Mutating a minibinder against a DUF4488 protein

The surface our binder covers is mostly β-strand, with hydrophobic side chains in the middle and charged residues and loops around the rim. It belongs to a DUF4488 domain-containing protein from Ornithobacterium rhinotracheale. All structures here are modeled, and every verdict on binding is a prediction drawn from them, not a measurement.

The target: MMKKIFFVFVAVFGIMLNAQEASKHIPISKDLVGFWQQRYIIQTANGEKKLKSSGNYKVINPDGTYYTFMIVAPRNSDIQVPIILQYGTYELIDDTHFNEHIIDHNNPKFVNTNSQLRYKKMDDNMILQEYKNEKGVWIPEIWRRADFKIDPIKTENKSSTSF

The starting binder, 77 residues long: MRIEVGVLPFKDDNGVDYLQVTVFIYDDDDDDDYPDMQYTLVVEAGDKEPLVRALVRAVQAREYDLALELLKELKED

Structure prediction before any mutation:
């Protein structure tokens, strides 16, 4: 069976100056801003439900920009590669709703379009984010804050580390 | 080959019941974070629930050829 790699990349050269000026006046949601990893509910063989991590990530910035990426691991490789899937801007409508303007997307159909979203805090590290599809149905997504730990650089390992 | 399936039931604002079905397919039996293929489908529950239940049972029973056929049927309208 041939291994499939889900990827699309988009070369992005943005002008950040206008976005920075706009971000000084954009309301900020502490519950929405962050670095998120999408989670899925799966059923195990004995009927238990577990949250499964995915390679799908979303970054929601306080300056009103966002992007998503997918991590892929090419077959027979130790390398994990991030592929940008979409990026754009967002605008808060109220404390639970926001719109995205999609500047670029791996599916050409969505380039330069708008998307309606809403969200609900599940806990400090998890939100339910919903987007409205073309049929007007709110499609649920579970997002968890990505866990990152920055380890100190060890001088003893400096000579053995490739950069 | 390993297959996992998830089903997330939800309602739209009009009270219509849906099932979000996600299928993860791995080349190996390893516990990788990244599947070789992933499918996410949204179907109305009243119409497709028996087919979704059959898919879940096939995956749980490790009847993967059947699971793939059922997934194919779910992808068709």
């Amino acid at each position: 069976m041939m291994k499939k790699i889900f990827f699309v990349f988009v070369a992005v050269f943005g002008i950040m100056l206008n976005a920075q000026e706009a971000s000084k006046h954009i309301p900020i949601s502490k519950d929405l801003v962050g670095f998120w990893q999408q989670r899925y509910i799966i059923q195990t063989a004995n009927g238990e439900k577990k949250l499964k991590s995915s390679g799908n990530y979303k970054v929601i910035n306080p300056d009103g920009t966002y992007y998503t990426f997918m991590i892929v691991a090419p077959r027979n490789s130790d390398i994990q590669v991030p592929i940008i899937l979409q990026y754009g801007t967002y605008e808060l409508i109220d404390d639970t709703h926001f719109n995205e303007h999609i500047i670029d997307h791996n599916n050409p159909k969505f380039v330069n379009t708008n998307s309606q979203l809403r969200y609900k805090k599940m806990d400090d590290n998890m939100i339910l984010q919903e987007y409205k599809n073309e049929k007007g149905v709110w499609i649920p997504e579970i997002w968890r804050r990505a866990d990152f730990k920055i380890d100190p650089i060890k001088t003893e390992n400096k000579s053995s580390t490739s950069f | 080959m390993r297959i996992e399936v998830g089903v997330l039931p939800f309602k739209d604002d009009n009270g219509v019941d849906y099932l979000q079905v996600t299928v993860f397919i791995y080349d190996d039996d390893d516990d990788d974070d990244y599947p070789d293929m992933q499918y996410t489908l949204v179907v109305e529950a009243g119409d497709k629930e028996p087919l979704v239940r059959a898919l879940v049972r096939a995956v749980q029973a490790r009847e993967y050829d059947l699971a793939l056929e059922l997934l194919k049927e779910l992808k068709e309208d």

Each mutant is built on the best design so far, the incumbent, and compared with it. Mutations are always in the binder.

We begin with F10Y and F24W. Phe10, on the binder's first strand, rests on target Val137 and Pro140, while Phe24, on the second, lies against target Tyr40, Ile42 and Lys52. The mutant ranks far lower, with no reliable binding arrangement. An added hydroxyl or a larger ring may fit these largely nonpolar sites badly.

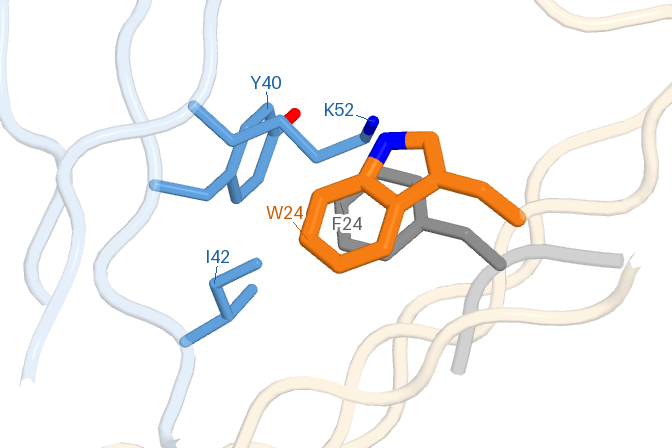
F24W beside target Tyr40, Ile42 and Lys52, with the old side chain gray, the new one orange and target residues blue. The close-ups each come from a single predicted structure, whose polar contacts are dashed; the text follows the consensus of the predictions, so the two can differ.

Next come G6H and Q60M. Gly6, in the first strand, grazes target Ile41, Ile42 and Gln43, and the helix residue Gln60 brushes target Thr44 and Ala45. Predicted affinity is much lower, and no dependable complex emerges. Perhaps histidine finds no room where the two strands meet, though the methionine could also be responsible.

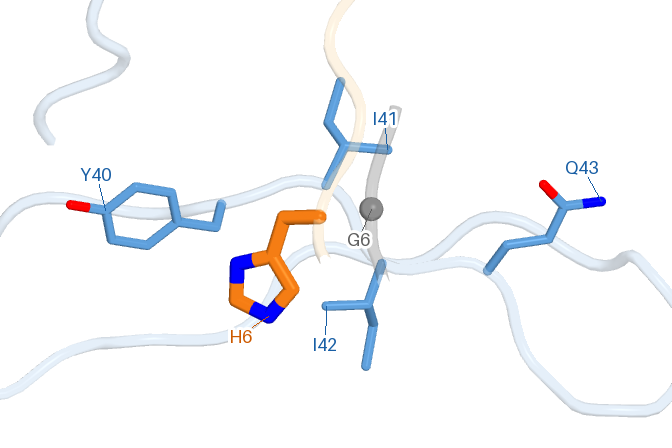
G6H with target residues Tyr40 through Gln43.

Y18V and F24H alter the second strand, where Tyr18 leans on target Val137 and Phe24 covers target Tyr40, Ile42 and Lys52. This is a far poorer predicted binder, without a trustworthy placement. Both replacements probably offer too little hydrophobic surface.

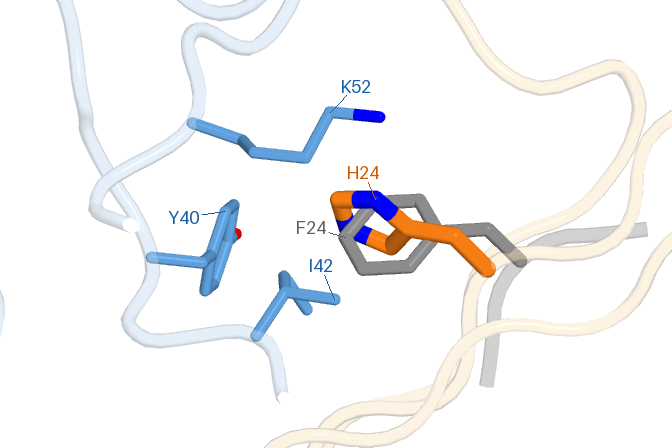
F24H near target Tyr40, Ile42 and Lys52.

L8W, F10L and Q20W converge on target Pro140. Leu8 and Phe10 touch it, and Gln20 hydrogen-bonds to its backbone. The mutant scores far below the incumbent, and its position is uncertain. Two tryptophans might overcrowd this corner, but we cannot separate that from losing the phenylalanine.

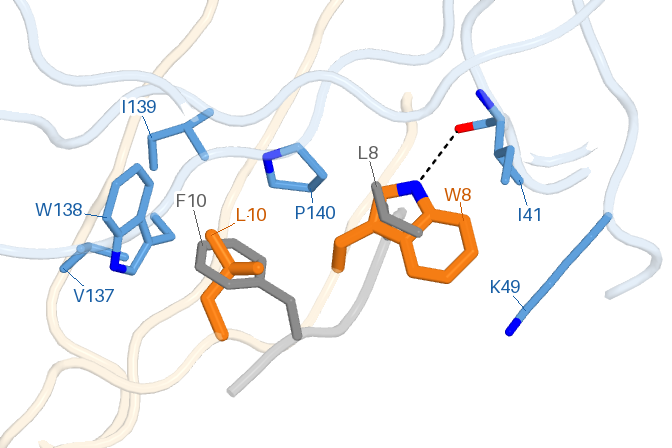
F10L and L8W with target Ile41 and Val137 through Pro140.

Now take L8I, D27S and D36E. Leu8 contacts target Pro140, the loop residue Asp27 forms a salt bridge with target Arg75, and Asp36, on the third strand, pairs with target Lys3. The set is predicted to be roughly neutral and is not kept. Ile8 meets target Ile41 instead, Ser27 still touches Arg75, and Glu36 takes over the bridge to it, so gains may offset losses.

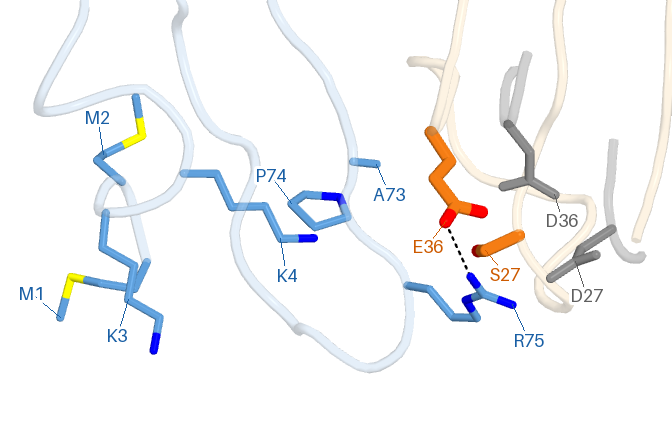
D36E and D27S with target Lys3 and Arg75.

E4S, Q20V and F24I replace Glu4, salt-bridged to target Lys52, Gln20, bonded to target Pro140, and Phe24, lying over target Tyr40 and Ile42. The ranking falls steeply, and no convincing arrangement remains. Giving up a charge, a hydrogen-bond donor and a flat ring together is plausibly too much.

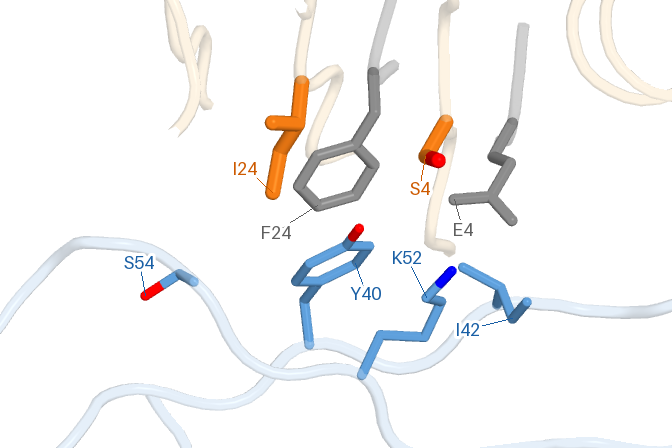
F24I and E4S near target Tyr40, Ile42 and Lys52.

Consider F24Y, D36E and T40L. Phe24 occupies its patch around target Ile42, Asp36 pairs with target Lys3, and Thr40, on the third strand, skims target Tyr40. This mutant ranks lower. The binder shifts, Tyr24 keeps Tyr40 and Lys52 but loses Ile42, Glu36 turns to target Arg75, and Leu40 makes no lasting contact. Since D36E also appears in a neutral mutant, suspicion falls on the new hydroxyl or the leucine.

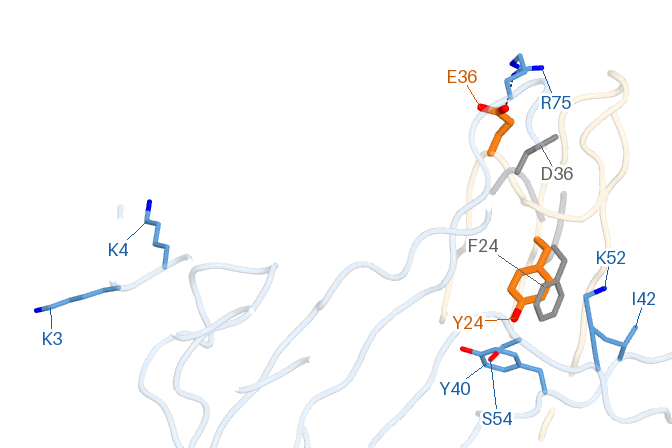
F24Y and D36E with target Lys3, Tyr40, Ile42, Lys52 and Arg75.

D12A changes a first-strand residue that grazes target Val137, and L55F a helix residue with no persistent target contact. Predicted affinity is about unchanged, and the starting design remains the incumbent. The new residues are just as peripheral, which probably explains the tolerance.

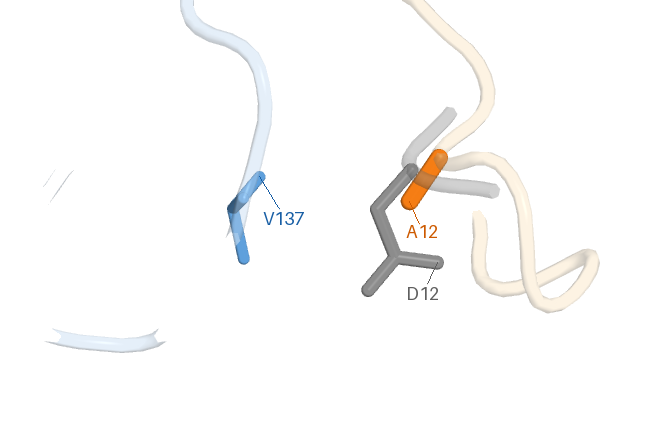
D12A next to target Val137.

In Q20K and M37E, we exchange Gln20, bonded to the backbone of target Pro140, and third-strand Met37, which touches target Phe6. The mutant scores above the starting design and becomes the incumbent. Lys20 preserves the hydrogen bond and adds contact with target Ile139, while Glu37 only brushes target Arg75. A donor on a long nonpolar stem seems to suit this site, although the two mutations share the credit.

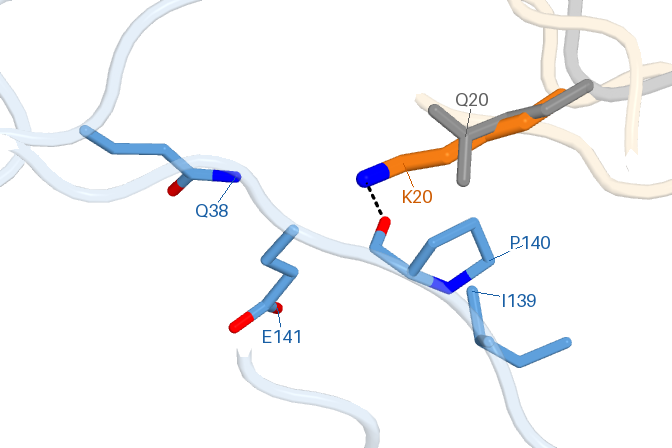
Q20K with target Ile139, Pro140 and Glu141.

F10L returns, alongside D27E. In the incumbent, Phe10 spans target Val137, Ile139 and Pro140, and Asp27 bridges to target Arg75. The pair is predicted to be strongly deleterious. Leu10 reaches only Pro140, Glu27 hardly meets Arg75, and the binder moves, breaking the salt bridge from its Asp13 to target Arg118. The broad ring likely holds this end in place.

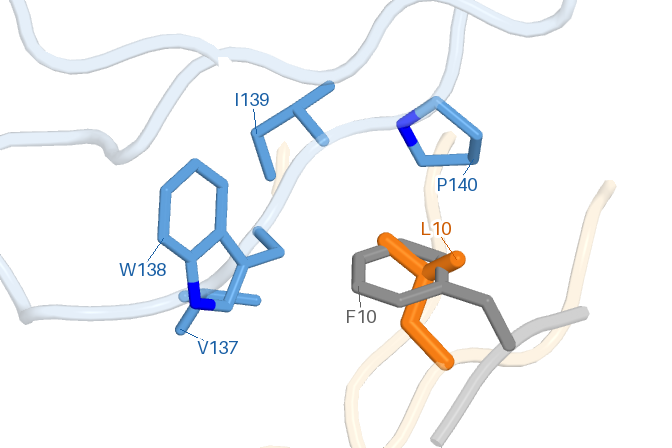
F10L against target Val137 through Pro140.

We turn to V7Y, D32F and G46E. Val7, on the first strand, lightly touches target Ile41, while loop Asp32 and helix Gly46 have no stable target partner. The result is a better predicted binder and our new incumbent. Tyr7 lies against target Gln43 and Phe32 against target Ala73, while Glu46 stays clear. The added aromatic surface may outweigh the loss of the bridge from binder Asp27 to target Arg75.

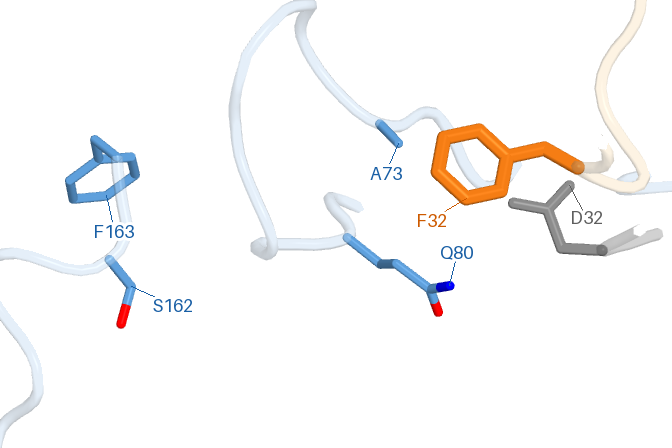
D32F near target Ala73 and Gln80.

Y7R, D27E and D36S follow. Tyr7 rests on target Gln43, Asp27 now only grazes target Arg75, and Asp36 holds a salt bridge to that arginine. The mutant ranks about level, so the incumbent stays. Arg7 retains Gln43 and makes backbone hydrogen bonds there and at target Ile41. Glu27 touches Arg75 and bonds to the backbone of target Asn76. Ser36 gives up the bridge, but binder Glu37 picks it up, again suggesting an even trade.

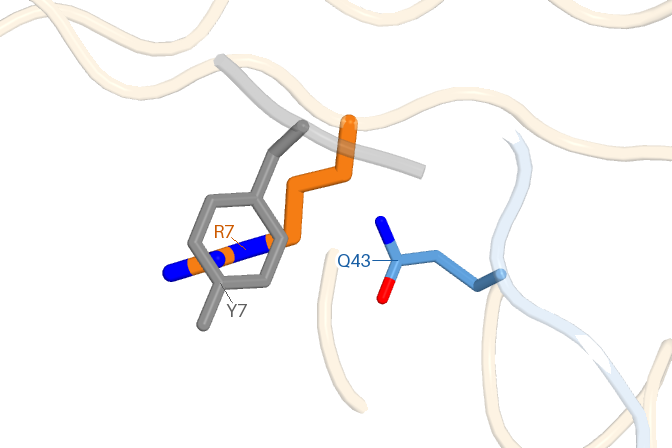
Y7R beside target Gln43.

With Y7F, K20E and D33G, we replace Tyr7 on target Gln43, Lys20 on target Ile139 and Pro140, and a loop aspartate without a regular partner. Predicted affinity is lower. Phe7 only skims the target, Gly33 makes no steady contact, and Glu20 touches Pro140 without the hydrogen bond. A carboxylate cannot donate to a backbone carbonyl, which likely accounts for part of the decline.

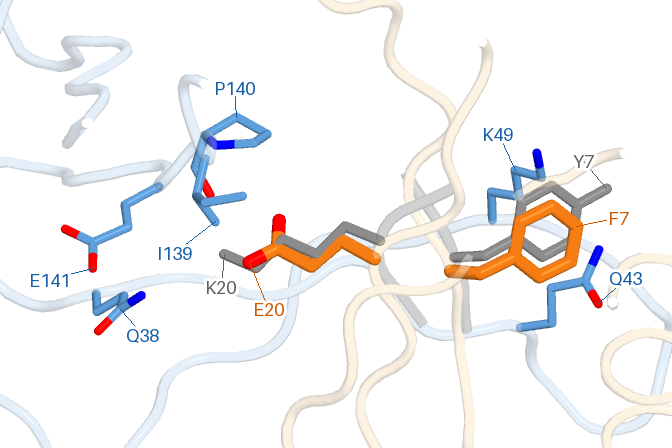
K20E and Y7F with target Gln43, Ile139, Pro140 and Glu141.

E4A, Y7F and Y26F involve Tyr7, against target Gln43, and two partners of target Lys52: Glu4, through a salt bridge, and second-strand Tyr26, through a hydrogen bond. The mutant scores well below the incumbent. Phe7 still contacts Gln43, but Ala4 and Phe26 both disengage, and binder Phe24 loses the lysine too. Stripping away those polar partners is the likeliest cause.

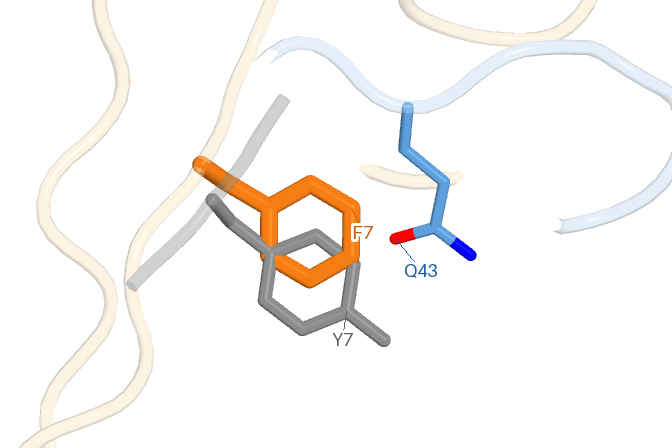
Y7F next to target Gln43.

D13A and K20V act on loop Asp13, which bridges to target Arg118 and hydrogen-bonds to target Trp138, and on Lys20, at target Ile139 and Pro140. The predicted effect is severely deleterious, leaving no credible complex. Neither new side chain can hydrogen-bond, so both attachments are presumably lost.

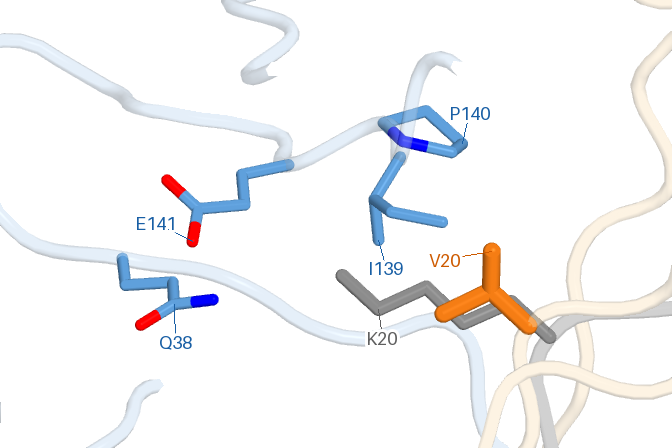
K20V near target Ile139, Pro140 and Glu141.

L8F and K20H change Leu8, which contacts target Ile41 and Pro140, and Lys20, which touches target Ile139 and bonds to Pro140. This mutant ranks higher and takes over as incumbent. Phe8 keeps both partners, and His20 holds the backbone hydrogen bond while resting on the proline. Rings of moderate size may fit here more snugly than tryptophans, though neither mutation is tested alone.

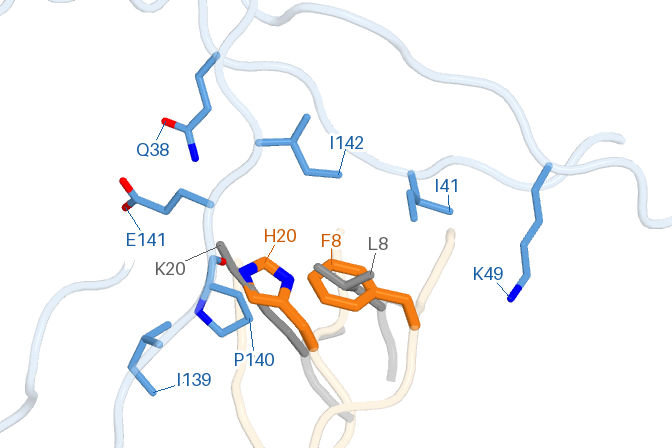
K20H and L8F with target Ile41, Ile139 and Pro140.

That design is the best overall. It carries V7Y, L8F, Q20H, D32F, M37E and G46E, and ranks far above the start, with a confidently modeled interface.

Its sequence: MRIEVGYFPFKDDNGVDYLHVTVFIYDDDDDFDYPDEQYTLVVEAEDKEPLVRALVRAVQAREYDLALELLKELKED

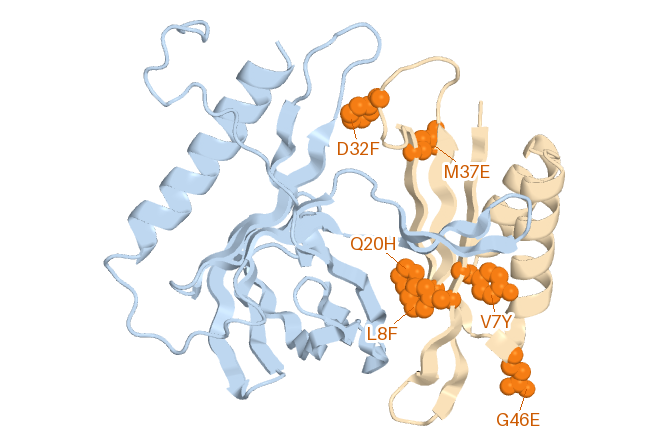
The whole final complex, with the target pale blue, the binder pale orange and side chains that differ from the start as orange spheres.

So what does this target want? The predictions favor a binder strand paired with target Gln43, flanked by two hydrophobic patches. Around target Pro140, they favor phenylalanine at binder positions 8 and 10, and a hydrogen-bond donor such as histidine or lysine at 20. Over target Tyr40 and Ile42, they favor Phe24. At the rim, they favor keeping Glu4 near target Lys52 and Asp13 near target Arg118, with Tyr7 and Phe32 adding surface. The acids facing target Arg75 appear more interchangeable.

Because the mutations come in groups, the cautions are inferences too. The predictions argue against replacing Phe10 or Phe24, enlarging Gly6, crowding Pro140 with tryptophans, putting valine or glutamate at binder position 20, and leaving target Lys52 without a polar partner.